User: The target is a DUF3710 domain-containing protein, and the binder is a nanobody, numbered sequentially along its chain.

Target: MLLTDASEPRALRLDIGAATAGAAPAVTVEAVDGDRSWTLTAPVLTVEEATELAAWLAGLAGDLTLGADEWAALTFTEPVLSLSGRRIPGGGVEVRVAVLGMRAPGAPPGDTTDVVVGLRLTDEDVRDAAVALAGEAARRS

Starting nanobody: QVQLVESGGGLVQAGGSLRLSCAASGFTGSIDKTAWYRQAPGKEREWVAAIISKNGKTKYADSVKGRFTISRDNAKNTVYLQMNSLKPEDTAVYYCYVLYSGAYWGQGTQVTVSA

This is the structural model for those sequences.
Amino acid sequence: MLLTDASEPRALRLDIGAATAGAAPAVTVEAVDGDRSWTLTAPVLTVEEATELAAWLAGLAGDLTLGADEWAALTFTEPVLSLSGRRIPGGGVEVRVAVLGMRAPGAPPGDTTDVVVGLRLTDEDVRDAAVALAGEAARRS
Amino acid sequence: QVQLVESGGGLVQAGGSLRLSCAASGFTGSIDKTAWYRQAPGKEREWVAAIISKNGKTKYADSVKGRFTISRDNAKNTVYLQMNSLKPEDTAVYYCYVLYSGAYWGQGTQVTVSA
């Protein structure tokens, strides 16, 4: 799935790879902020947790019961990836994604950075990302 | 090697038009998004327009809506910014931005709009 900010040069990509026998699938996360980028490939989500993330995103795009200052949080069994989201006054969604232990291109194996990316998204972009992720999770189940 | 080459900048009188081009080469997969940003002297870089490659949807900053049009020629792997009704406030260096695997920026092309 791809979450790309409406105007700022910021993005988050999350792709679900093949599952290892008896283990969560390898998940690749890429974060982009301006001219900087980072990646992490690790078993940070189960297929069931990826399905939950898709439903959570779809809920943010369609959930009219949340106020402008109400943040919804989502965390997982592995504490590497966490999200929070809110509805923006006037429409759209703000999502914050925290990813621990990411690496810049060419960084040595032990040289990691914890990354937080804040994204302002349209409802349509969030729905499109939710559909894409649900499709990825379904192919792995 | 990934390369982005901007062209089409120049000096134009207010009310005139310019067409910027961003030619992309060296990408082995699908580009996710192409955008134009601009930076005026002493100001921060600001977003102008974007096109999403998958669905062709376009978005514009409020300051350029109705005057600027972003478009893509897939056969040439090129994105255009048609700038009409130019104002002195549009004077800036214009940068092409590509989201692919990571972020890629062009070197910029100068647009100068004289009164």

Reply: Every structure and binding effect described here is computed, not measured.

User: For the first round, does S101R reduce the binder's affinity for the target?

Reply: No, predicted affinity stays about the same. In the binder's CDR3 loop, S101 only grazes the target's E30, and arginine does likewise, forming no salt bridge. The starting design stays.

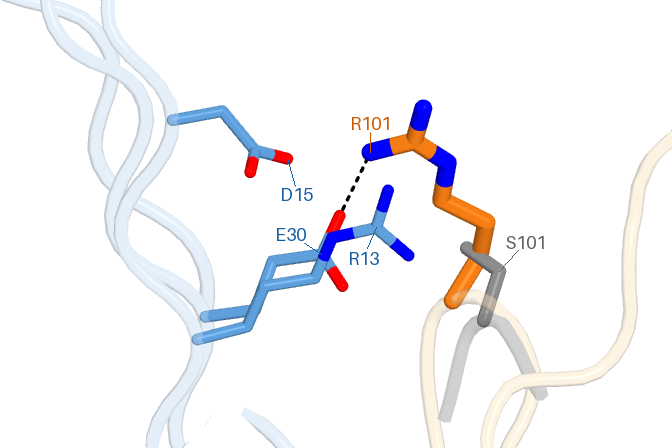
S101R beside target R13, D15 and E30, with the old side chain gray, the new one orange and target residues blue. These views use one predicted model apiece and draw its polar contacts as dashes; the description keeps to bonds found in a majority of the models.

User: Is L99Y a gain or a loss for binding?

Reply: A predicted loss. The binder's L99, in CDR3, nestles against the target's L2, A11 and V32. The tyrosine variant has no reliable pose, perhaps because the ring is too bulky for this hydrophobic patch.

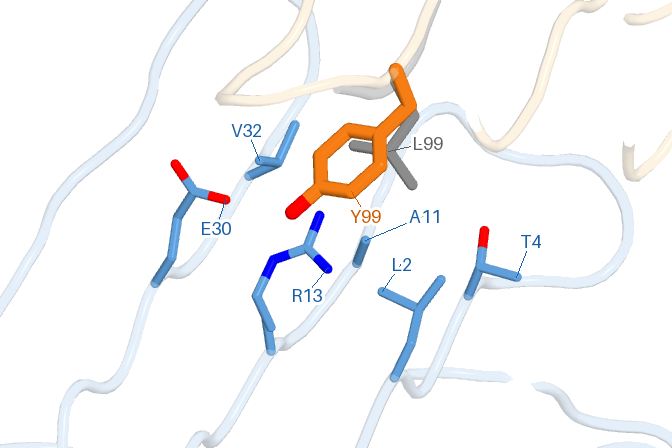
L99Y overlaid on the earlier pose, near target L2, A11 and V32.

User: Does D32Q+Y100D impair binding?

Reply: Yes, modelled binding is impaired. The binder's D32, in CDR1, rests against target L2 and forms a salt bridge with R13, while its Y100 brushes target R13 and E30. The variant cannot be placed confidently. Glutamine lacks the charge for that bridge, but either swap could be responsible.

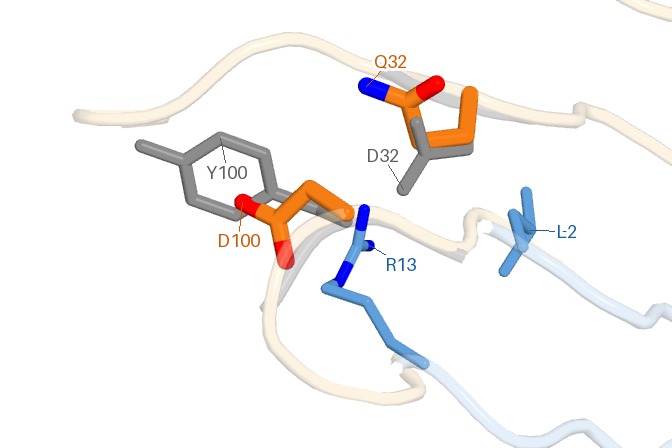
D32Q+Y100D overlaid on the earlier pose, near target L2 and R13.

User: Does K33E+S101R reduce affinity?

Reply: Yes, it reduces predicted affinity, and no clear pose emerges. The binder's K33, in CDR1, lies against target T4 and hydrogen-bonds to it and to the backbone of D5. S101R alone made little difference, so suspicion falls on the charge reversal.

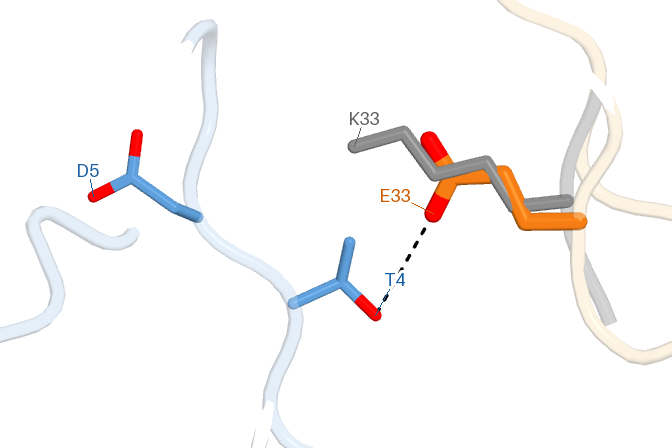
K33E near target T4 and D5.

User: Is L99E a gain or a loss?

Reply: A computed loss, with the pose uncertain. Glutamate would bring a charge to where leucine meets target L2, A11 and V32. Taken with the tyrosine result, this suggests the patch wants a nonpolar side chain that fits closely.

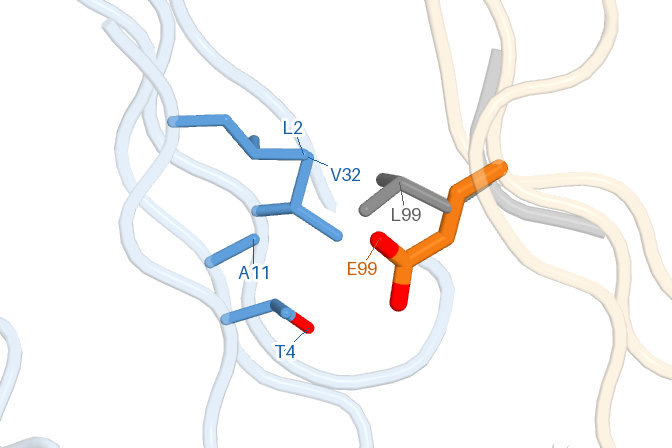
L99E overlaid on the earlier pose, near target L2, A11 and V32.

User: Does Y97R impair binding?

Reply: Yes, binding is expected to suffer. The binder's Y97, at the base of CDR3, leans on target P9. Aromatic rings pair well with proline, and flexible, charged arginine is probably a poor substitute, though its own placement is unresolved.

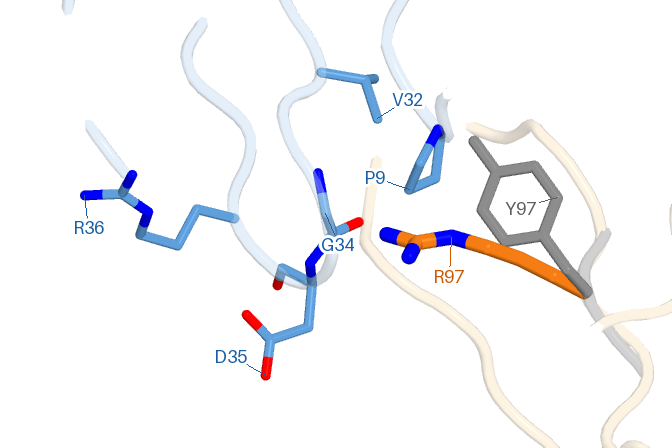
Y97R overlaid on the earlier pose, near target P9, G34 and D35.

User: Does D32Q+K57H reduce affinity?

Reply: Yes, the prediction is weaker binding, without a dependable pose. The binder's D32 pairs with target R13, and its K57, in CDR2, lies along target E124 in a salt bridge. Glutamine and mostly neutral histidine would give up those charge pairs, but their effects cannot be separated.

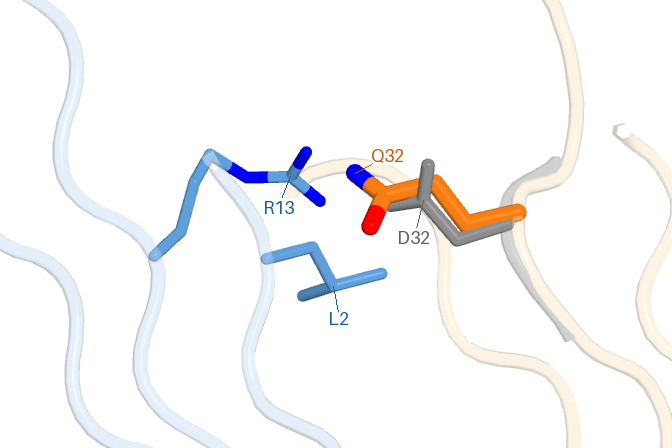
D32Q overlaid on the earlier pose, near target L2 and R13.

User: Is Y100L+S101R a gain or a loss?

Reply: A predicted gain, and it becomes the best design so far. Where the binder's Y100 only skimmed the target, L100 hydrogen-bonds through its backbone to target R13. The binder's R101 now forms a salt bridge with target D15 and lies against R13, despite their like charges. Its framework residue Y37 also settles against target S7.

Since S101R alone changed little, leucine may let the loop sit differently. Whether it needs the arginine is untested.

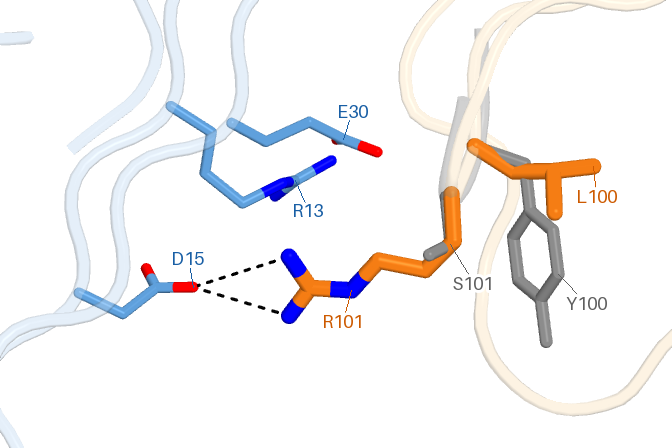
Y100L+S101R near target R13, D15 and E30.

User: With those swaps carried forward, does K33E impair binding?

Reply: Yes, predicted binding is badly impaired, and no convincing pose remains. Glutamate cannot donate lysine's hydrogen bonds to target T4 and the D5 backbone, and the nearby acidic D5 and E8 may repel it.

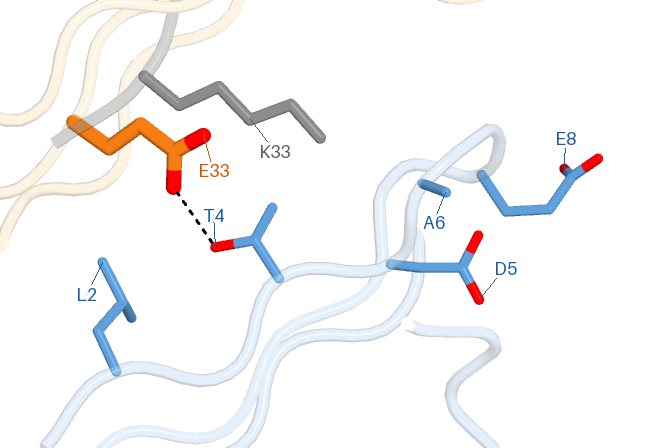
K33E near target T4, D5 and E8.

User: Does I52K reduce affinity?

Reply: Yes, computed affinity drops sharply. The binder's I52, in CDR2, makes only glancing contact with target T4, and the variant has no trustworthy pose, so the contacts do not explain the drop. Isoleucine may support the binder's own loops.

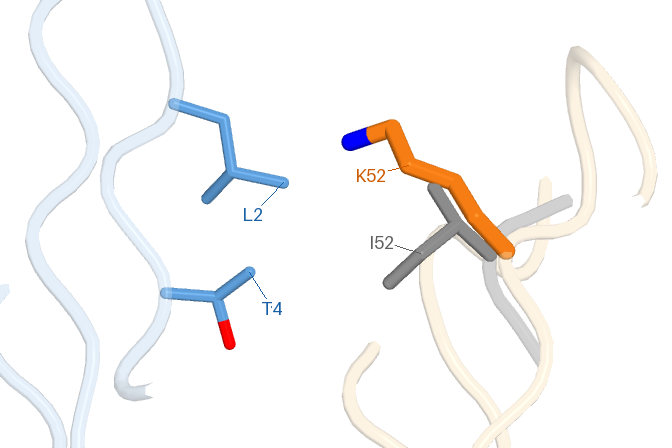
I52K overlaid on the earlier pose, near target L2 and T4.

User: Is I52K+A103G a gain or a loss?

Reply: A large predicted loss, again with no settled pose. The binder's A103, in CDR3, lightly touches target V32 and G34. I52K was already very damaging alone, so this round says little about the glycine.

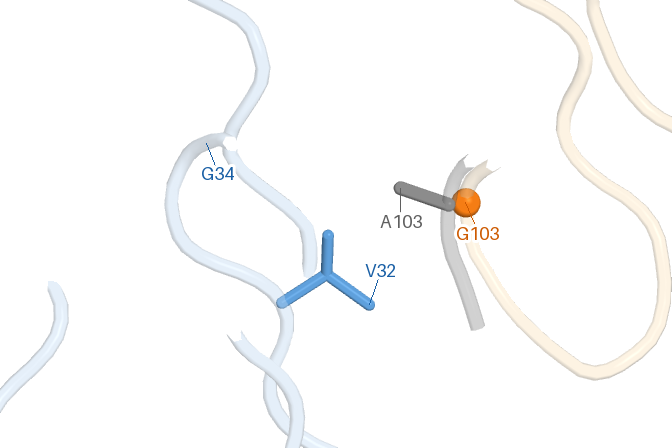
A103G overlaid on the earlier pose, near target V32 and G34.

User: Does K33E+K54A impair binding?

Reply: Yes, severely in the model, leaving the pose in doubt. The binder's K54, in CDR2, hardly reaches target A132, whereas its K33 grips T4 and D5. K33E by itself is enough to account for such a loss.

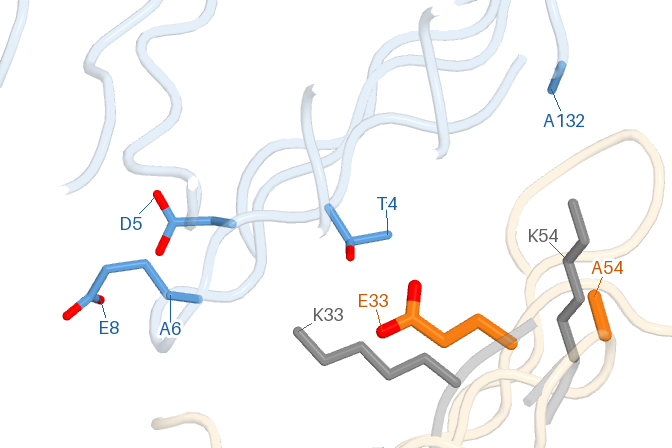
K33E+K54A near target T4, D5 and A132.

User: Does L100K reduce affinity?

Reply: Yes, it lowers expected affinity. The backbone hydrogen bond to target R13 disappears, and lysine finds no steady partner. The binder's R101 trades its salt bridge with target D15 for contact with E30, its G102 loses a backbone hydrogen bond to E30, and its Y37 no longer presses against target S7. A positive charge near R13 may displace the loop.

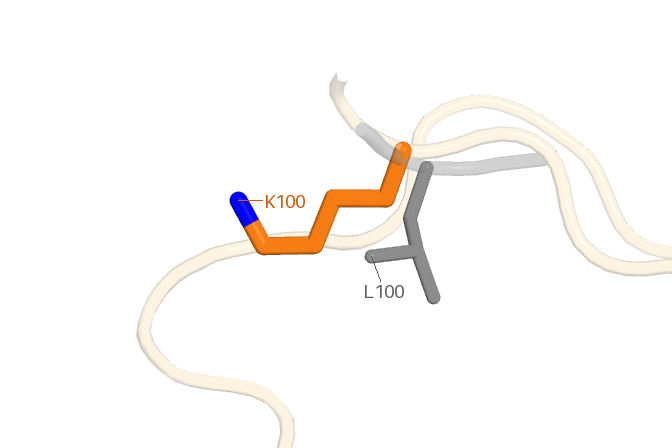
L100K, with no target residue close enough to be drawn.

User: Is K33T a gain or a loss?

Reply: A large computed loss, with no reliable pose. Threonine is neutral, so repulsion alone cannot explain the results at this position. Lysine's reach and positively charged tip probably matter for bonding to target T4 and D5.

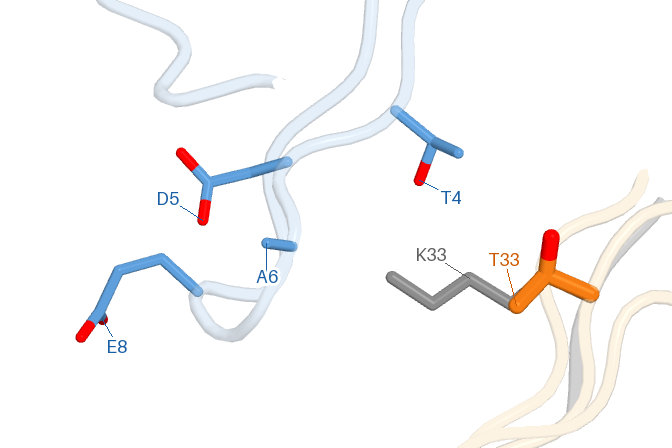
K33T overlaid on the earlier pose, near target T4, D5 and E8.

User: Does K59H impair binding?

Reply: No, predicted binding is left about intact. The binder's K59, in CDR2, forms a salt bridge with target D125, while histidine only grazes T122 and D125. The binder's Y37 also eases off target S7. That bridge seems dispensable, but with no clear gain, lysine stays.

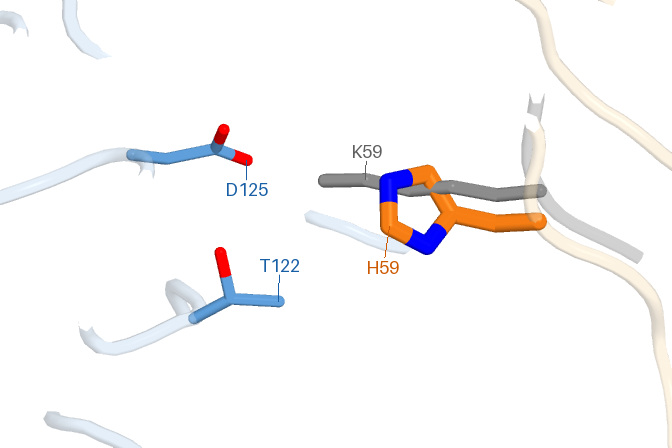
K59H near target T122 and D125.

User: Does A103G on its own reduce affinity?

Reply: No, it raises predicted affinity greatly, giving a new best design so far. Like alanine, glycine just brushes target V32 and G34, and it now skims D35 too. The bigger change is at the binder's Y97, which comes to rest against target G34 and hydrogen-bonds to its backbone. Removing the methyl group plausibly gives CDR3 the room or flexibility to settle closer, a benefit that I52K apparently masked earlier.

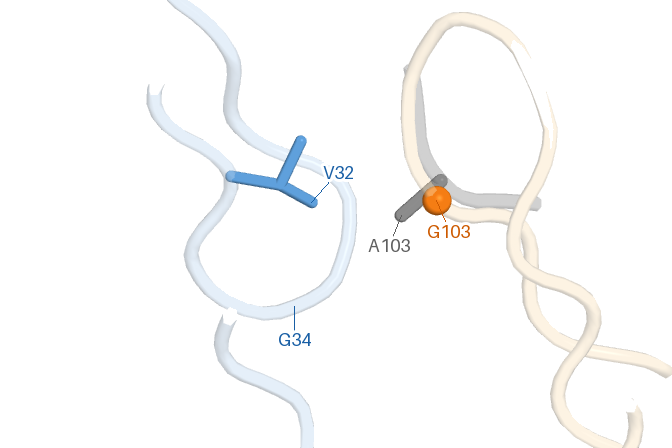
A103G near target V32 and G34.

User: Keeping that swap, is G102S a gain or a loss?

Reply: A modelled loss. The binder's G102 hydrogen-bonds through its backbone to target E30. Serine gives that up for faint contacts with target V32, D35, R36 and S37, and a new salt bridge from the binder's R101 to E30 does not compensate. The loop may need a backbone shape that glycine adopts more easily.

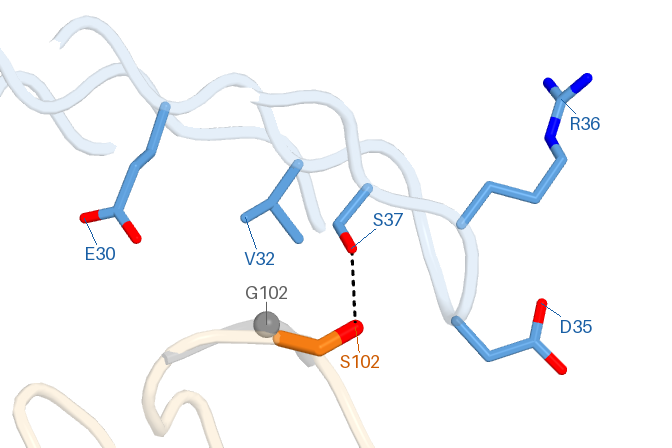
G102S near target E30, V32, D35, R36 and S37.

User: Does K57E+L99I impair binding?

Reply: Yes, predicted binding falls steeply, and the variant cannot be placed with confidence. Glutamate would face target E124 with a like charge where lysine made a salt bridge. Isoleucine stays hydrophobic but branches closer to the backbone, so it may fit target L2, A11 and V32 less well. Either or both could be the cause.

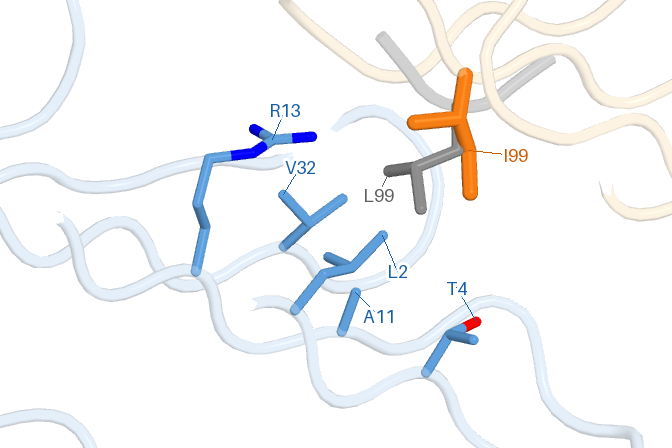
L99I overlaid on the earlier pose, near target L2, A11 and V32.

User: Which design comes out best overall?

Reply: The one carrying Y100L+S101R+A103G. It is predicted to bind far better than the starting nanobody, with a confidently modelled interface.

Final nanobody: QVQLVESGGGLVQAGGSLRLSCAASGFTGSIDKTAWYRQAPGKEREWVAAIISKNGKTKYADSVKGRFTISRDNAKNTVYLQMNSLKPEDTAVYYCYVLLRGGYWGQGTQVTVSA

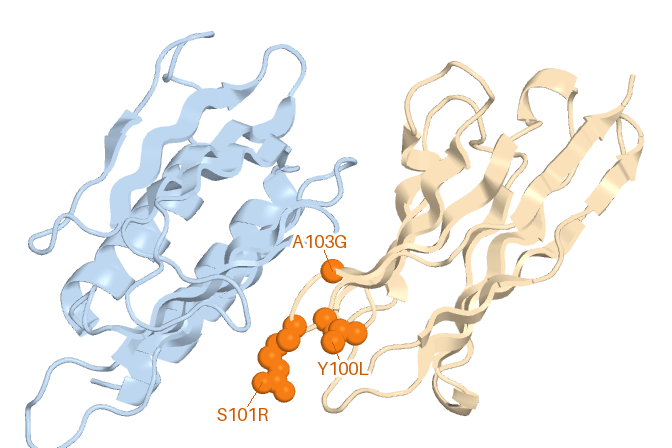
The final complex, with the target pale blue, the binder pale orange and the side chains that differ from the start as orange spheres.

User: What does this target want from a binder?

Reply: The predictions favor a long, positive side chain at binder position 33 for target T4 and D5, leucine at 99 for the hydrophobic patch of L2, A11 and V32, and tyrosine at 97 for P9 and G34. The binder's framework adds aromatic contacts, with Y37, W47 and W105 covering target S7, P9 and D35, though none was varied.

They also favor keeping the binder's D32 opposite target R13 and its K57 opposite E124, although these were changed only alongside other swaps. The charge at binder position 59 seems to matter less.

In CDR3, backbone fit appears central. The preferred loop has leucine at 100, its backbone bonded to target R13, and glycines at 102 and 103, the first bonded to E30. Arginine at 101 accompanies the leucine, but it is not a firm contact in the final model.

The predictions argue against acidic or short side chains at binder position 33, bulk or charge at 99, arginine at 97, lysine at 52 or 100, and even small side chains in place of the glycines at 102 and 103.